# Substitutions in a minibinder against sporulation protein YabP

The target was sporulation protein YabP from Clostridiaceae.

Target sequence: MEGEKNINRFDKHSIKLDARKKLELTGVVEVISFSEESVTLETCMGGLLIKGSNMKVSVLNVENGDMCIDGFINSLAYVSKDKTKKESILKKMFK

Starting minibinder: PPTLAERGLIQAKRLLARQGVPAAKDAEDFVRRVKKNHPGLSEAEVASRALIFAIDLVNEAQQ

Modelled complex:
């Protein structure tokens, strides 16, 4: 039972990889760069670097942040996530 | 506030600029044509097509 009020997927990130050929993502905020071998995304959980070959986008929904990449996937790596940076701590202190 | 199609176009133009592809005007023209030729598309569908258009142009420039 979840107390979700808003089904906007920008606050929830997941990935599903089928057969290393179909990558489904949620919580995608923006496509930072795209090539057949390298995709950089901003997600609600931080930056995500995807390496592979012959990668192309088959689904991209700006409204809910869903994305599907078809191709052959070699690696997925999250880059440093700094959203817990001191601003969040400072806001809590001033409440 | 920008509509979803406008947000999609903004993101498409940013992607093109980051990748060094001087096609922002082409992306604007593409969205205009999509809306004219497919008036039943939702804002999200237009945004999706704009981003895919930009990705395709980036891929062409890398060949």
């Amino acid at each position: 039972m979840e107390g979700e009020k808003n089904i906007n997927r920008f606050d929830k990130h997941s990935i599903k990889l089928d057969a290393r050929k179909k990558l489904e993502l949620t919580g995608v905020v923006e496509v930072i760069s795209f090539s057949e071998e390298s995709v950089t995304l901003e997600t609600c959980m931080g930056g995500l670097l995807i390496k592979g070959s012959n990668m192309k986008v088959s689904v991209l929904n700006v409204e809910n942040g869903d994305m599907c990449i078809d191709g052959f996937i070699n690696s997925l790596a999250y880059v440093s996530k700094d959203k817990t940076k001191k601003e969040s701590i400072l806001k809590k202190m001033f409440k | 506030p920008p509509t979803l199609a406008e947000r999609g176009l903004i993101q498409a133009k940013r992607l093109l600029a980051r990748q060094g592809v001087p096609a922002a005007k082409d992306a604007e023209d593409f969205v205009r044509r999509v809306k004219k030729n497919h008036p039943g598309l939702s804002e999200a569908e237009v945004a999706s097509r704009a981003l895919i258009f930009a990705i395709d142009l980036v891929n062409e420039a890398q060949q």

However plausible they look, the structures and binding effects described here were all computed, not measured.

## Leu51Val

The first mutant shortened Leu51, on the binder's third helix, to valine. The leucine had rested against target Leu60. The modeled complex suggested that Leu51Val tightened binding compared with the starting design. Valine kept the Leu60 contact and also met target Val62, so its compact, branched shape may have fitted this hydrophobic patch better. This mutant became the running best.

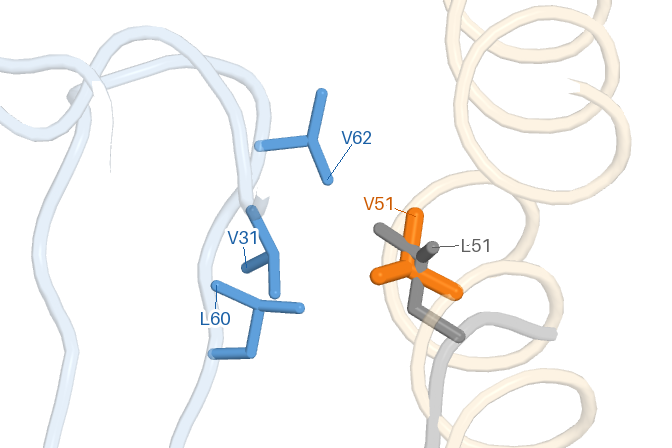
Leu51Val, with the old side chain in gray, the new one in orange, and target Val31, Leu60 and Val62 in blue. Throughout, dashed lines are the polar contacts of just the one model drawn; the text goes by what most predictions agree on, which may be fewer bonds.

## Arg14Glu and Gln62Asp

Binder Arg14, on the first helix, formed a salt bridge with target Glu30, while binder Gln62, on the third, grazed target Phe34 and Ser35. In this binder, making both acidic was predicted to reduce binding sharply. Glu14 put a negative charge beside Glu30, and Asp62 only brushed target Ser35 and Glu36. Trading attraction for repulsion at Glu30 was a likely cause, though the two substitutions were not separated. Neither was kept.

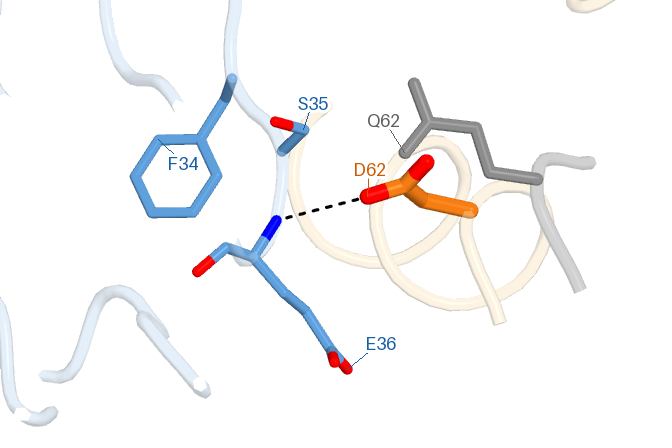
Gln62Asp beside target Phe34, Ser35 and Glu36.

## Asn59Trp

Asn59, late in the binder's third helix, made only glancing contact with target Phe34, Ser35 and Glu36. Carrying Asn59Trp, the binder was essentially unchanged from the running best in predicted binding. The indole lay against target Glu36 and Lys56, charged residues that perhaps offered little reward for a large aromatic ring. Asparagine stayed.

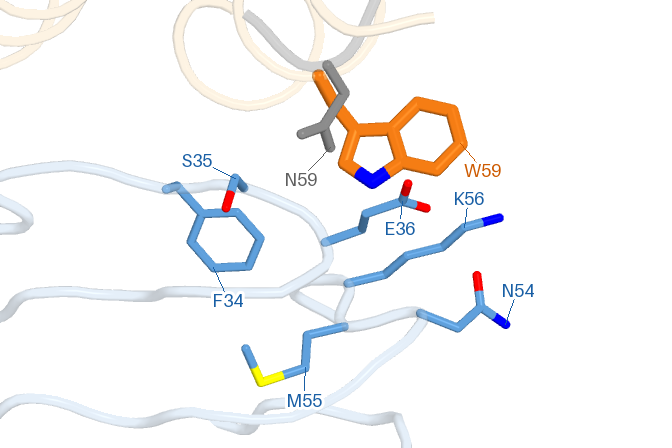
Asn59Trp with nearby target residues, including Phe34, Glu36 and Lys56.

## Leu4Arg

Leu4, early in the binder's first helix, leaned on target Glu63. Relative to the running best, the Leu4Arg mutant probably bound worse, according to the prediction. Arginine kept that contact and added a salt bridge to Glu63, but binder Ala47 lost its packing against target Val62. The ion pair may not have repaid the cost of desolvating and ordering a long, charged side chain. Leucine was retained.

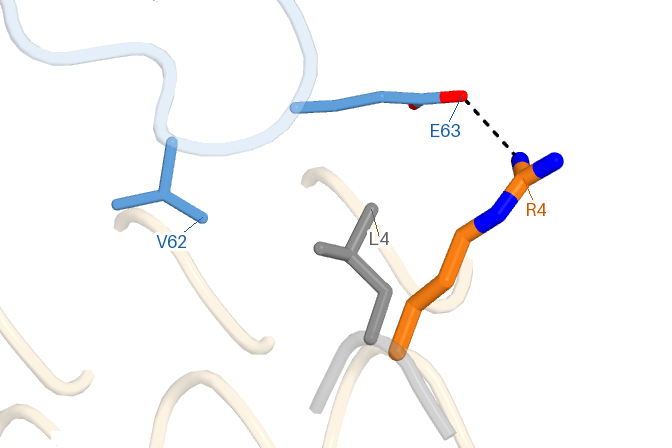
Leu4Arg next to target Val62 and Glu63.

## Ala47Gly

This substitution removed the methyl group of Ala47, a third-helix binder residue that sat against target Val62. Predicted affinity after Ala47Gly stood above that of the running best. Glycine scarcely reached Val62, so the contacts did not explain the gain, although a smaller residue might have let the helix settle more comfortably. Gly47 was carried forward with Val51.

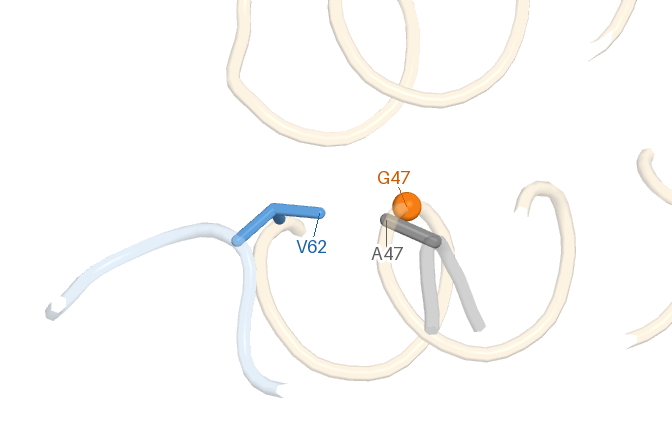
Ala47Gly opposite target Val62.

## Gln19Leu and Ser48Leu

Two polar binder residues became leucine together. Gln19, on the first helix, lay against target Ser33 and hydrogen-bonded to the Phe34 backbone; Ser48, on the third, bonded to the backbone of target Leu60 and Val62. Modeling suggested that the pair greatly loosened binding versus the running best. The binder could no longer be placed reliably, leaving no new contacts to interpret. Leucine side chains cannot hydrogen-bond, so the mutant plausibly lost its hold on the target's strands at either site or both. It was set aside.

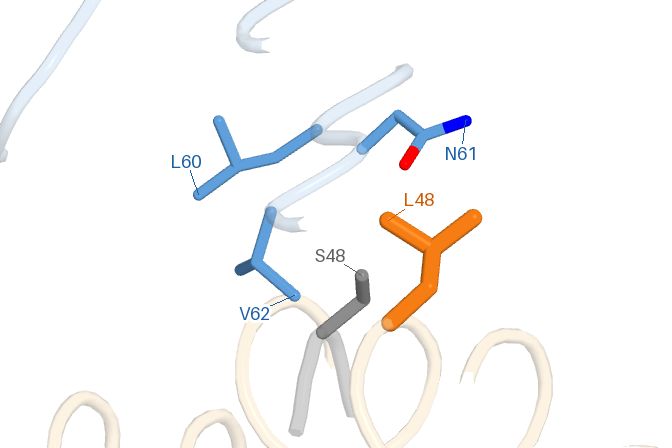
Ser48Leu with target Leu60, Asn61 and Val62.

## Ala44Gly and Ile52Met

On the binder's third helix, Ala44 contacted target Glu63 and Ile52 contacted target Leu60. In this binder, Ala44Gly with Ile52Met boosted predicted binding. Gly44 only skimmed target Val62 and Glu63, whereas Met52 spanned target Val57 and Leu60. Binder Gln62 also gained a hydrogen bond to the backbone of target Phe34. The longer, flexible methionine may have covered the hydrophobic surface more fully, but neither substitution could be credited alone. Both joined the running best.

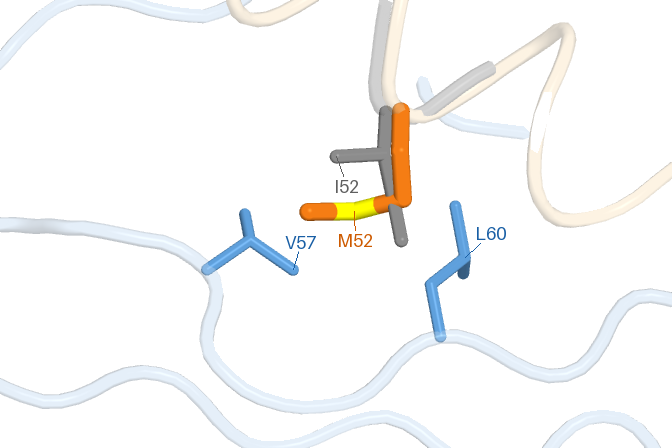
Ile52Met alongside target Val57 and Leu60.

## Gln19Asn and Met52Ile

This mutant shortened binder Gln19, which engaged target Ser33 and the Phe34 backbone, and restored isoleucine in place of Met52, which covered target Val57 and Leu60. Carrying both, the binder was severely impaired in modeled binding relative to the running best. Asn19 lost the backbone hydrogen bond and hardly reached target Ile32 and Ser33, while Ile52 kept only Leu60. Binder Asn59 and Gln62 also lost their interactions with Phe34. The amide was probably a methylene too short, though the reversion may have shared the blame. Gln19 and Met52 stayed.

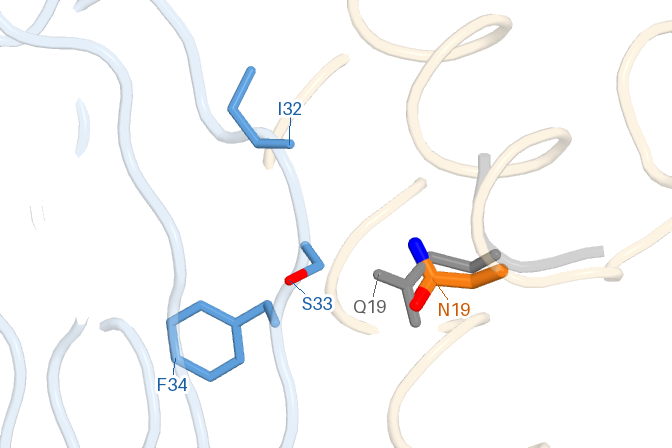
Gln19Asn near target Ile32, Ser33 and Phe34.

## Ser48Tyr and Met52Glu

Binder Ser48 now hydrogen-bonded to the backbone of target Val62, and Met52, a turn along the helix, lay over target Val57 and Leu60. Relative to the running best, the mutant with Ser48Tyr and Met52Glu was expected to bind far worse. No trustworthy bound arrangement emerged. Tyrosine may have been too bulky so near the target backbone, and glutamate poorly suited to a hydrophobic patch; either could have sufficed. Both were dropped.

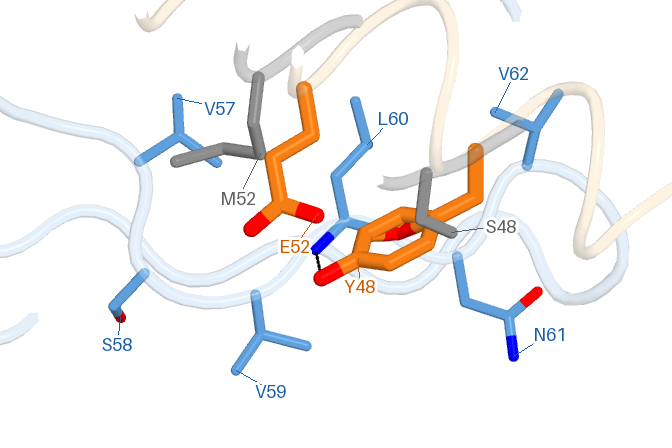
Ser48Tyr and Met52Glu along the target segment from Val57 to Val62.

## Asn59Ile

By this stage binder Asn59 rested against target Phe34. Computed affinity after Asn59Ile stood roughly level with that of the running best. Isoleucine touched target Phe34 and Glu36, and binder Ile55 picked up target Val31. As with tryptophan, extra contact brought no clear advantage, suggesting a tolerant position. The substitution was not adopted.

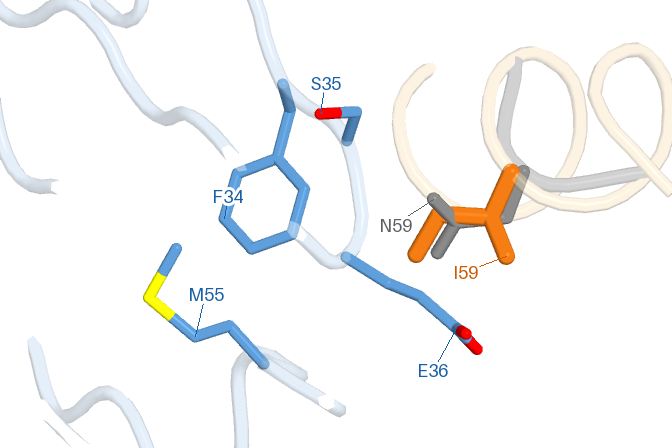
Asn59Ile among target Phe34, Ser35, Glu36 and Met55.

## Gly44Asn

Binder Gly44 had only fleeting contact with the target loop bearing Val62 and Glu63. The modeled complex suggested that Gly44Asn did not appreciably change binding versus the running best. Asparagine hydrogen-bonded to target Asn61 and Glu63, including the latter's backbone. Those bonds may simply have replaced equally good ones to water. Glycine remained.

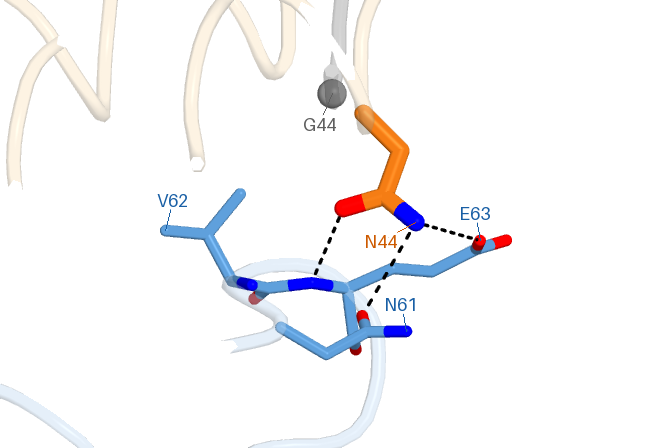
Gly44Asn facing target Asn61, Val62 and Glu63.

## Ala5Val and Glu43Asp

Neither Ala5, on the binder's first helix, nor Glu43, on its third, contacted the target consistently. In this binder, Ala5Val with Glu43Asp did little to alter predicted binding. The replacements made no lasting contact either, which presumably explained the result, and they were not kept.

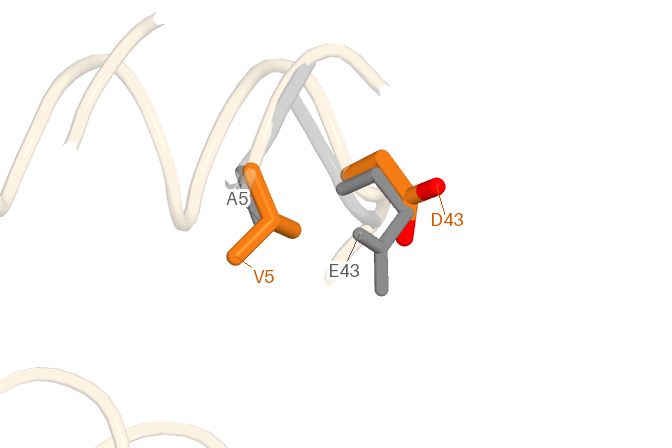
Ala5Val and Glu43Asp, with no target residue close enough to draw.

## Arg18Trp

Arg18, on the binder's first helix, formed a salt bridge with target Glu30 and lay along target Ile32. Carrying Arg18Trp, the binder was impaired in predicted binding compared with the running best. Tryptophan gave up those interactions and met target Phe94 instead. That aromatic contact apparently did not make up the loss, and arginine stayed.

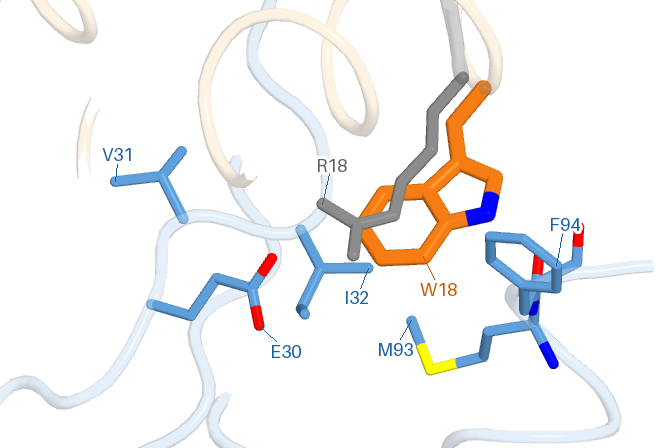
Arg18Trp with target residues including Glu30, Ile32 and Phe94.

## Arg18Leu

Next, leucine replaced the same binder arginine, the partner of target Glu30 and Ile32. Relative to the running best, Arg18Leu probably bound worse in the model. Leucine made no salt bridge and only grazed Ile32, although binder Arg14 and Ile55 gained some packing. Since aromatic and aliphatic replacements both fell short, arginine's combination of charge and reach seemed to matter. It was again retained.

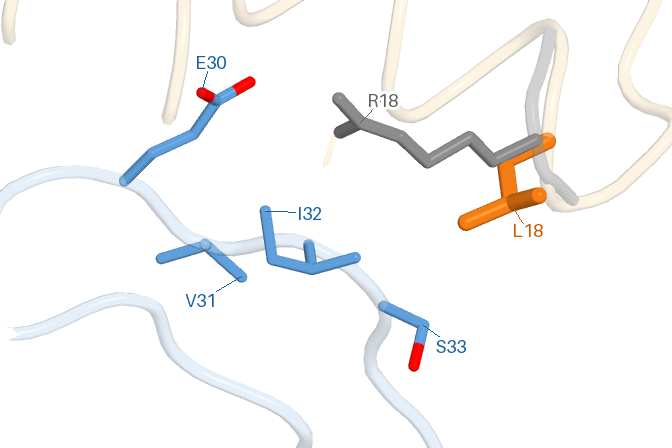
Arg18Leu beside target Glu30, Val31, Ile32 and Ser33.

## Arg14Ile

Binder Arg14, also paired with target Glu30, was this time replaced on its own. Predicted affinity after Arg14Ile stood far below that of the running best. Isoleucine made only marginal contact with Glu30. Losing this salt bridge thus appeared costly even without the repulsion that glutamate had introduced. The mutant was discarded.

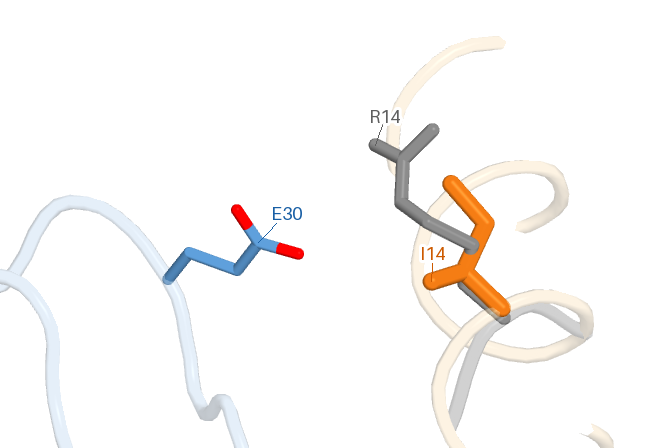
Arg14Ile opposite target Glu30.

## His38Asn

His38 sat in a binder loop without any persistent target contact. The modeled complex suggested that His38Asn left binding about where the running best had it. Asparagine likewise stayed out of the interface, the likely reason it made little difference. Histidine was kept.

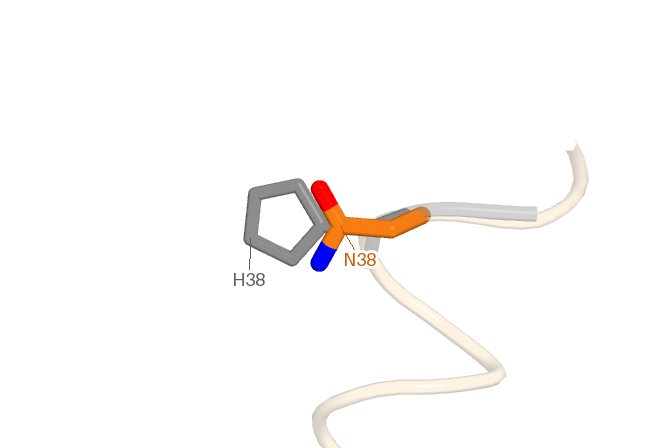
His38Asn, with no target residue near enough to show.

## Leu51Val, Ala47Gly, Ala44Gly and Ile52Met together

The best design overall carried these four substitutions, all on the third helix. It was predicted to bind far better than the start, and its interface was modeled with confidence.

Final sequence: PPTLAERGLIQAKRLLARQGVPAAKDAEDFVRRVKKNHPGLSEGEVGSRAVMFAIDLVNEAQQ

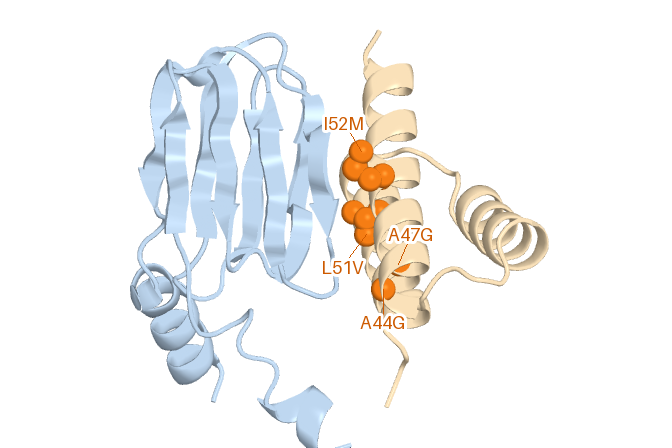
The whole final complex, with the target in pale blue, the binder in pale orange and the side chains that differ from the start as orange spheres.

On the binder's first helix, the predictions favored arginines at 14 and 18 to pair with target Glu30, with Arg14 the more sensitive. They also appeared to favor Gln19, long enough to reach the backbone of target Phe34, and preferred leucine to arginine at 4. Binder Gln11 bonded to the backbone of target Val29, and binder Leu15 covered target Val31 and Ser33, though neither was varied.

On the third helix, the favored pattern was glycine at 47, a small hydrogen-bonding serine at 48, and hydrophobic Val51, Met52 and Ile55 over target Leu60, Val57 and Phe34. Binder Gln62 added a bond to the Phe34 backbone. The evidence for binder positions 19, 48, 52 and 62 came only from paired substitutions, and Ile55 went untested.

The predictions argued against removing either arginine, placing an acid beside target Glu30 or on the hydrophobic patch, and exchanging the backbone-binding side chains for ones of different length or polarity. Extra contacts from binder positions 44 and 59 earned no clear predicted gain, nor did the substitutions away from the interface.